Mutating a nanobody against the BRCT domain of a DNA ligase

The starting design is a nanobody that sits against a helix of its target and the neighbouring strands and loops. The target is the BRCT domain of DNA ligase from Acidiphilium cryptum. All structures and outcomes here are model predictions, and experiments might show something different.

Target sequence: AAGGALAGKTIVFTGTLESLTRPEAKARAEALGARVTESVSKKTDFVVVGADAGSKAAKAASLGVTVLSEAEFRSLAGLPPG

Starting nanobody, numbered sequentially along the chain: QVQLQESGGGLVQPGGSLRLSCTASESIDSFALIGWYRQISGKERELVARIFTGNGNIDYSDSVKGRFTITRDNTKNTVYLQMNSLKRGDTAVYYCNAKPLARGSAGEIWGQGTQVTVSS

Predicted structure:
């Protein structure tokens, strides 16, 4: 349904997630109304950072984009503790 | 600039209770998440409790489950941490922490910290 918890939000995933694959994380975010993109920009609302996140995490910090851990994303998305 | 102000820390005996307050300079709904971390002397900051504003989900660390309760009062822009059955191991500086919902915000916000000391 429209109007999910992340409706209107743009999310980037970066690095290796511990308990979710990237496709699983993307599917869950989209089910909650988010748009998932591959590049961090000032229009990005959240960057979810896994291990070895690289340049996308640094770009998020430089642009003031809110950074979430995988655990934070799971709780935001209503997923059980991993 | 968004600010978080903690209050309510102090000295309490083991088994006692305290309630911490964290008052934000904006509506609680302007954050994606808000909650409490603590730093026990000589250790890294650790999660205590946090609220995800969009869905109301609450995370508690295992060490505080059943003893601490996080709540919010949107009319006062305040998040509370009710700490019951306090133990000497709960002695720490407690920090309020929030992450913004809106793009272009300052990222992560921390309060100044409030000391909680559990001692007889």

The nanobody's CDR2 covers the target helix at Glu72, Ser75 and Leu76, while CDR1 touches Glu72 and Phe46. CDR3 meets the strand residues Phe46, Thr66 and Val67 and reaches the loops at Lys9, Lys43 and Asp45. Each round mutates the reference, the best design so far, and is compared with it.

Round 1 makes R103Y in CDR3. Arg103 packs on the target's Lys43 and Asp45, hydrogen-bonding to the backbone of the first and forming a salt bridge with the second. The modelled interface deteriorates sharply, and no reliable pose emerges. Tyrosine is uncharged, so losing the pairing with Asp45 is a likely cause.

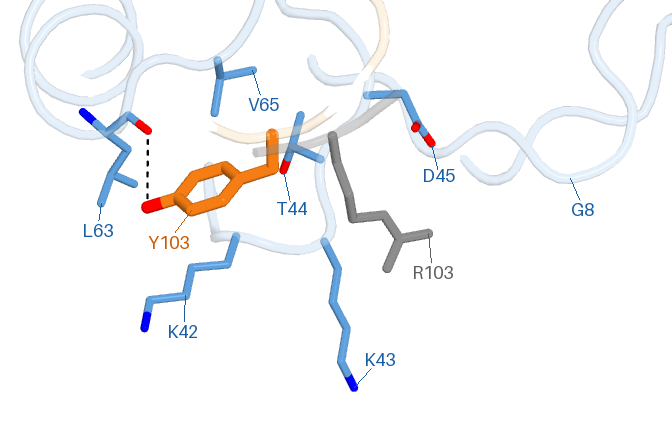
R103Y beside Lys43 and Asp45, with the old side chain in gray, the new one in orange and target residues in blue. These views use one predicted model apiece and draw its polar contacts as dashes; the text follows the consensus of the predictions, so the two can differ.

Round 2 tries G107L at a CDR3 glycine that only grazes the target's Gly64 and Thr66. The mutation is predicted to destabilize the complex greatly, leaving its arrangement uncertain. There may be no room for a side chain, or the loop may need glycine's flexible backbone.

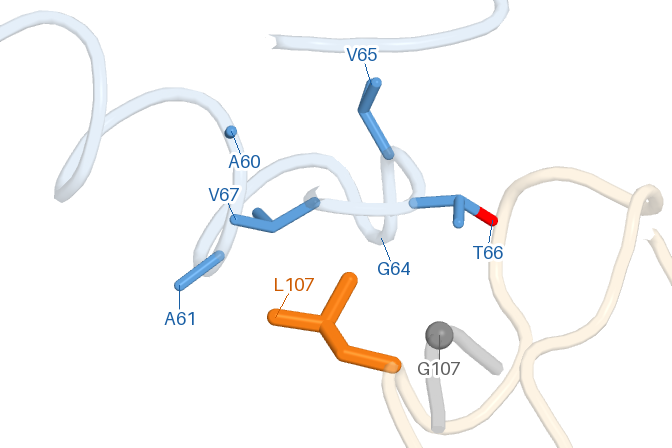
G107L near the target's Gly64, Val65 and Thr66.

In round 3, F52H replaces the CDR2 ring that lies against the target's Glu72, Ser75 and Leu76. The modelled interface deteriorates badly, with no dependable placement of the nanobody. Histidine keeps a bulky ring but makes it polar, a combination that may sit poorly beside Leu76.

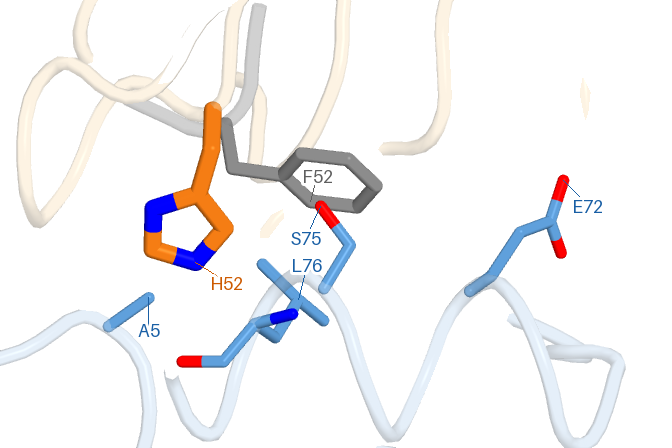
F52H with the target's Glu72, Ser75 and Leu76.

Round 4 combines N55Q/S105L. Asn55 in CDR2 hydrogen-bonds to the target backbone at Ser75 and Leu76, and Ser105 in CDR3 brushes Gly64. Predicted stability is essentially unchanged, and the reference stays. Gln55 packs on Gly78 instead, while Leu105 remains peripheral. Elsewhere the nanobody's Asp59 loses its bond to Ser75 and its Lys99 gains packing on Leu68, among other shifts that may roughly cancel.

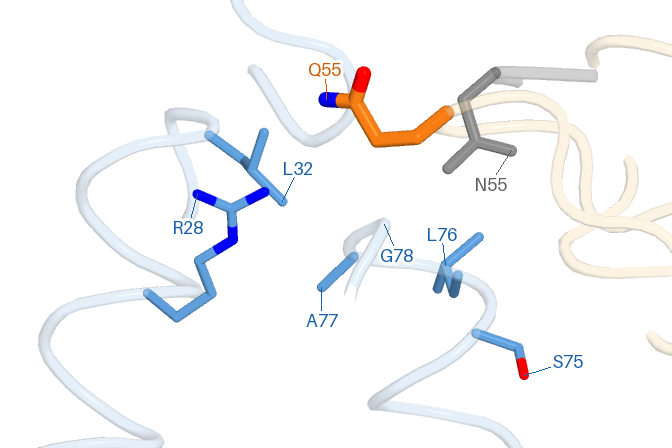
N55Q near the target's Ser75, Leu76 and Gly78.

Round 5 introduces L101F in CDR3, where Leu101 rests on the target's Lys9 and Phe46. A large destabilization is predicted, and the pose becomes unreliable. Both side chains are hydrophobic, which suggests that the trouble lies in the size or shape of the ring.

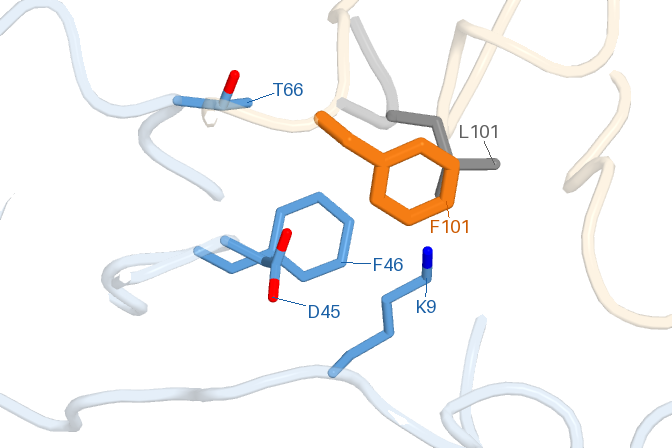
L101F beside the target's Lys9 and Phe46.

The mutation in round 6 is K99R. Lys99 in CDR3 packs on the target's Thr66 and Glu72, hydrogen-bonds to the Val67 backbone and forms a salt bridge with Glu72. Here the modelled interface deteriorates severely and has no well-defined geometry. The charge is retained, so arginine's broad guanidinium group probably fails to fit where lysine's compact amine serves both strand and helix.

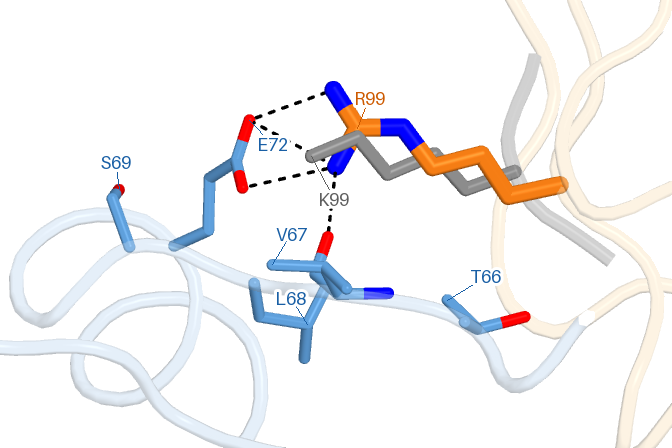
K99R among the target's Thr66, Val67 and Glu72.

Round 7 pairs N57K/R103N, replacing a CDR2 asparagine bonded to the target's Ser75 backbone and the arginine paired with Asp45. Together they are predicted to destabilize the complex strongly, and no trustworthy pose results. Loss of the arginine's charge could explain this, as in round 1, but the effects cannot be separated.

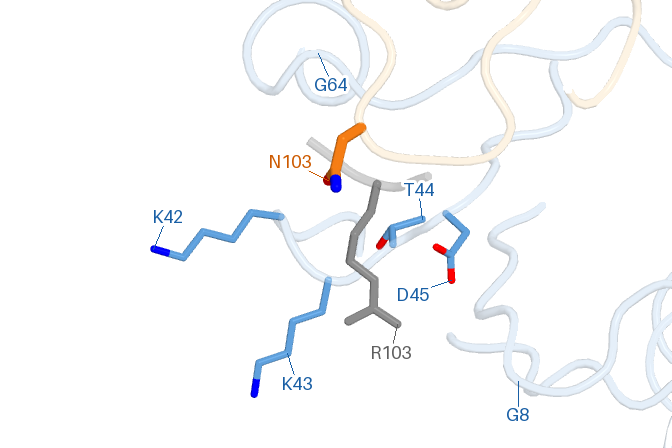
R103N laid onto the earlier design's pose, near the target's Lys43 and Asp45.

Round 8 applies R103P/G107E to the same arginine and to the glycine beside the target's Gly64 and Thr66. The modelled interface deteriorates drastically, leaving the nanobody's position unresolved. Proline removes the charge and constrains the backbone, while glutamate may crowd the glycine site; either could be responsible.

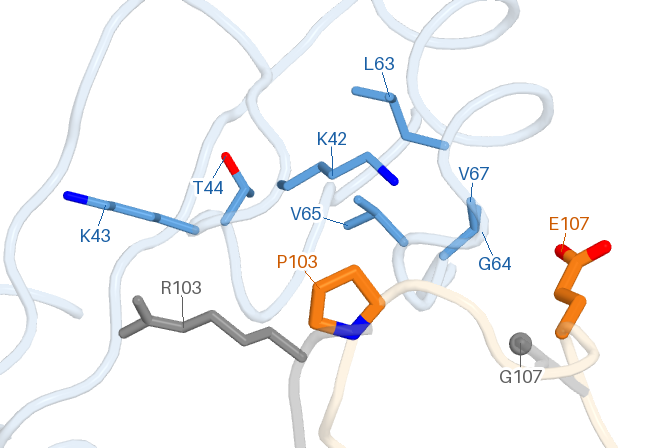
R103P/G107E with the target's Lys43, Gly64 and Val65.

Round 9 shortens two leucines with L33G/L101V. Leu33 in CDR1 packs on the target's Glu72, and Leu101 on Lys9 and Phe46. The predicted complex is much less stable and cannot be posed with confidence. Lost packing is a plausible reason, though neither mutation is isolated.

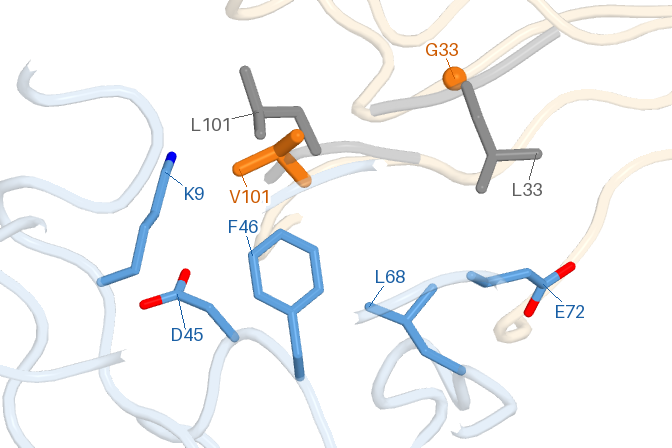
L33G/L101V with the target's Lys9, Phe46 and Glu72.

Round 10 makes G54I at a CDR2 position with no consistent target contact. The modelled interface improves, and this variant becomes the reference. Ile54 packs on the target's Ala5 and Leu76, so the gain probably comes from covering a hydrophobic patch that glycine could not reach.

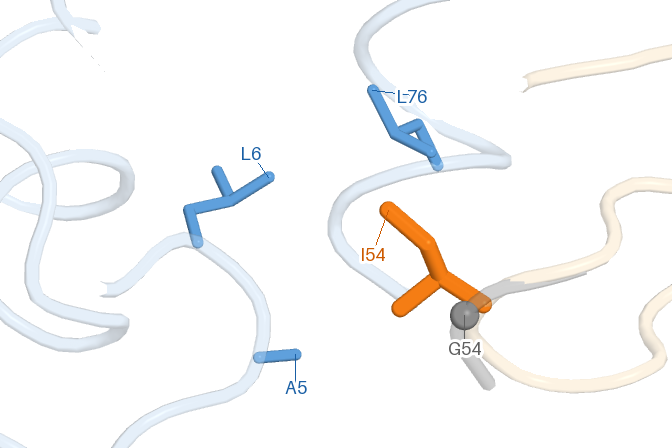
G54I beside the target's Ala5, Leu6 and Leu76.

In round 11, L101Y is added to the Ile54 design, in which Leu101 packs on the target's Lys9. The mutation is predicted to destabilize the complex heavily, with no credible pose. As with phenylalanine, an aromatic ring seems ill suited to this space.

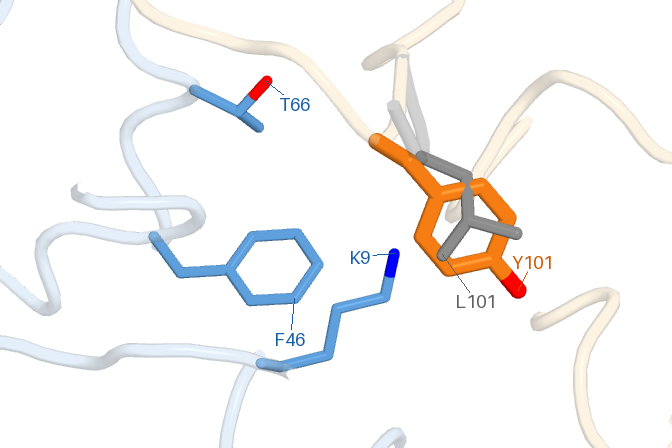
L101Y laid onto the earlier design's pose, near the target's Lys9 and Phe46.

Round 12 tests D59N/L101F. Asp59 hydrogen-bonds to the target's Ser75, and Leu101 lies against Lys9. The modelled interface deteriorates steeply and its geometry is uncertain. L101F did the same by itself in round 5, so little can be inferred about Asn59.

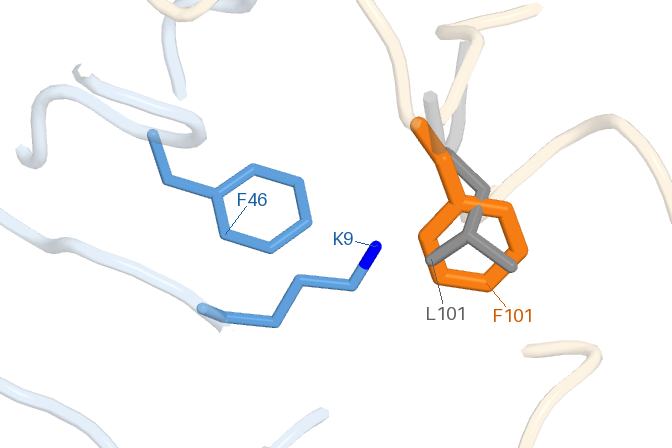
L101F laid onto the earlier design's pose, beside the target's Lys9 and Phe46.

Round 13 uses L101E to put an acid in place of the leucine touching the target's Lys9. A major destabilization is predicted, again without a reliable pose. Although glutamate could in principle pair with lysine, the site appears to need leucine's particular nonpolar shape.

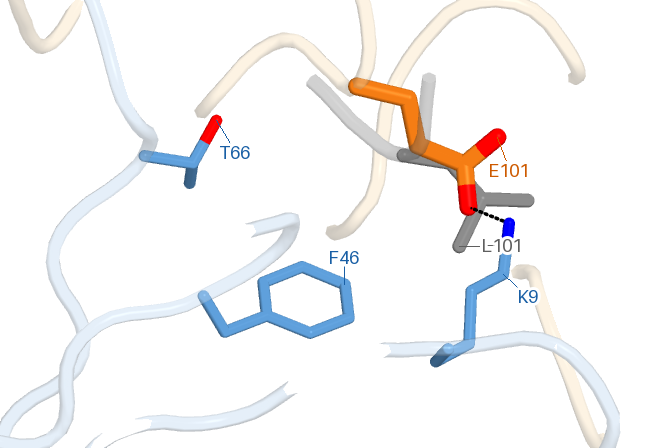
L101E with the target's Lys9, Phe46 and Thr66.

Round 14 brings together R50T/P100R. Arg50 in CDR2 packs on the target's Glu72 and forms a salt bridge with it, while Pro100 in CDR3 makes a backbone hydrogen bond to Thr66. The modelled interface deteriorates, though less than in the preceding round. Arg100 keeps the backbone bond and Leu101 gains contacts, but Thr50 has no lasting contact with the target. The missing salt bridge may contribute, although the mutations were not tested separately.

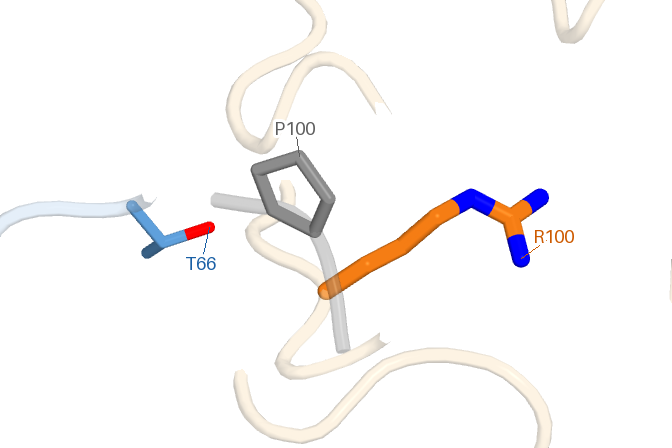
P100R next to the target's Thr66.

Round 15 makes L33F, where the reference leucine lightly touches the target's Leu68 and Glu72. This is predicted to destabilize the complex greatly. Phe33 packs on Glu72, but the nanobody's Arg50 loses its packing and salt bridge there, and its Glu108 comes close to that like-charged residue. The ring seems to disturb the charge arrangement around Glu72.

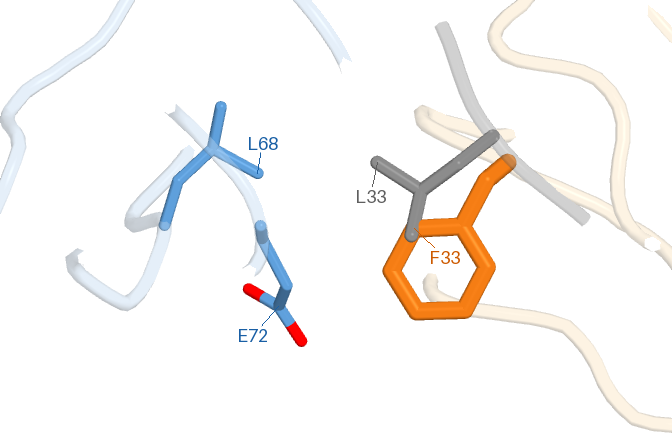
L33F beside the target's Leu68 and Glu72.

In round 16, F52V replaces the phenylalanine lying on the target's Glu72, Ser75 and Leu76. The mutation is predicted to stabilize the complex and joins G54I in the reference. Val52 still packs on Ser75 and Leu76 but leaves Glu72, where the nanobody's Lys99 gains packing and Arg50 loses it. Leu101 adds a backbone hydrogen bond to the target's Lys9. A smaller side chain may let the nanobody settle more favorably.

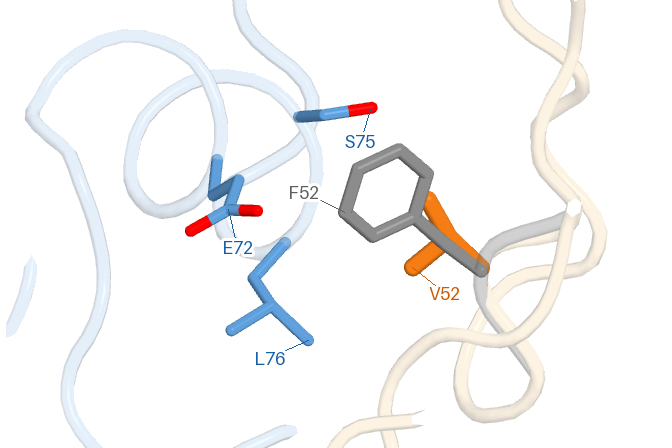
F52V with the target's Glu72, Ser75 and Leu76.

Round 17 tries L33K at a leucine that now packs on the target's Glu72 and Leu76. The modelled interface deteriorates sharply, and no dependable pose is found. Despite the nearby acid, another positive charge may be unwelcome where the nanobody's Arg50 and Lys99 already converge.

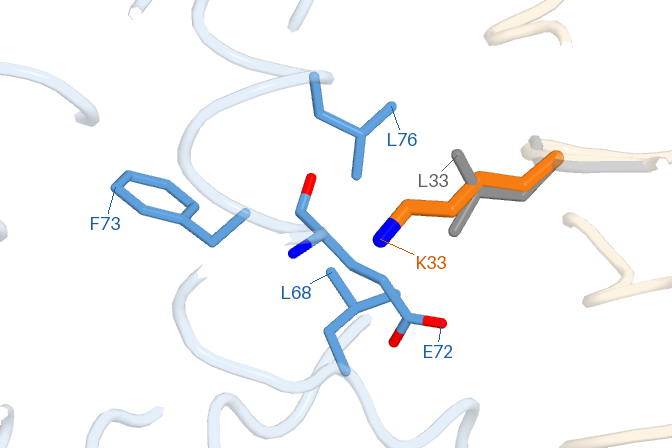
L33K laid onto the earlier design's pose, near the target's Leu68, Glu72 and Leu76.

Round 18 makes V52T, exchanging the valine on the target's Ser75 and Leu76 for a polar residue of similar shape. The modelled interface holds about level, and valine is retained. Thr52 keeps the packing and hydrogen-bonds to Ser75, while the nanobody's Arg50 loses its salt bridge with Glu72. These changes may offset each other, and compact shape seems to matter more here than strict hydrophobicity.

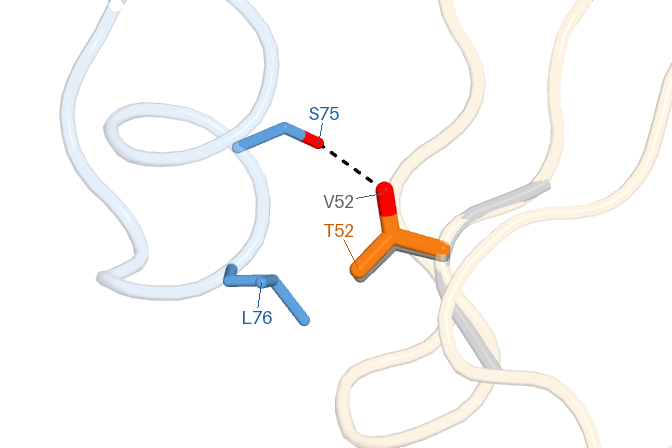
V52T against the target's Ser75 and Leu76.

Round 19 combines P100A/A102S in CDR3. Pro100 bonds through its backbone to the target's Thr66, and Ala102 just grazes Lys9. The modelled interface improves, and both mutations are carried forward. Ala100 preserves the backbone bond, Ser102 hydrogen-bonds to Lys9, and the nanobody's Gly107 gains a backbone bond to Thr66. The new hydroxyl and a less constrained loop may both help, but their shares are unknown.

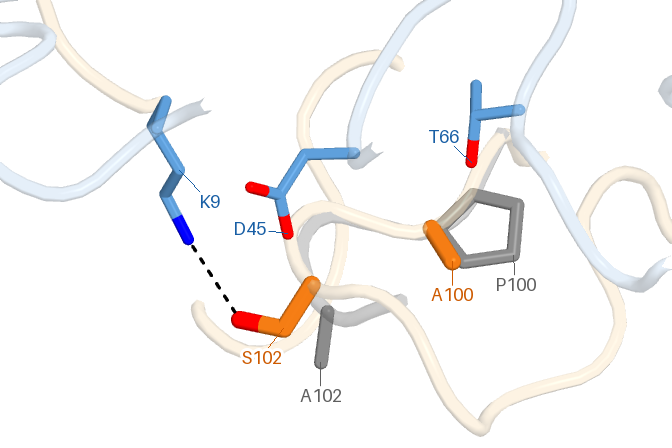
P100A/A102S with the target's Lys9, Asp45 and Thr66.

The best design overall carries F52V/G54I/P100A/A102S. Its interface is modelled with confidence, and its complex is predicted to be far more stable than that of the starting design.

Final nanobody: QVQLQESGGGLVQPGGSLRLSCTASESIDSFALIGWYRQISGKERELVARIVTINGNIDYSDSVKGRFTITRDNTKNTVYLQMNSLKRGDTAVYYCNAKALSRGSAGEIWGQGTQVTVSS

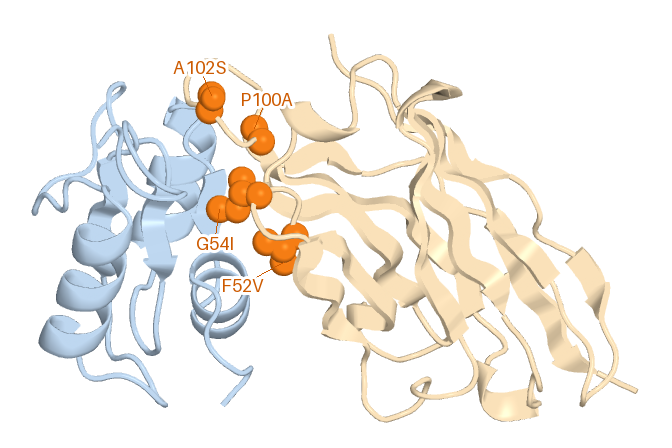
The whole final complex, with the target in pale blue, the nanobody in pale orange and the side chains that differ from the start as orange spheres.

Against this target, the predictions favor positive partners for the acidic residues: the nanobody's Arg103 for Asp45, and Lys99 and Arg50 for Glu72. On the target helix they favor a compact valine or threonine at nanobody position 52 and a hydrophobic isoleucine at 54 to cover Ala5 and Leu76. The nanobody's Asn55, Asn57 and Asp59 supply hydrogen bonds around Ser75, although some rearrangement there is tolerated. In CDR3, the favored design has backbone bonds to the target's Thr66 and pairs Ala100 with a Ser102 that reaches Lys9.

The predictions also favor keeping the nanobody's leucines at 33 and 101 and its glycine at 107. The changes to avoid are an aromatic or acidic residue at 101, phenylalanine or lysine at 33, histidine at 52, arginine at 99, and loss of the arginine at 103.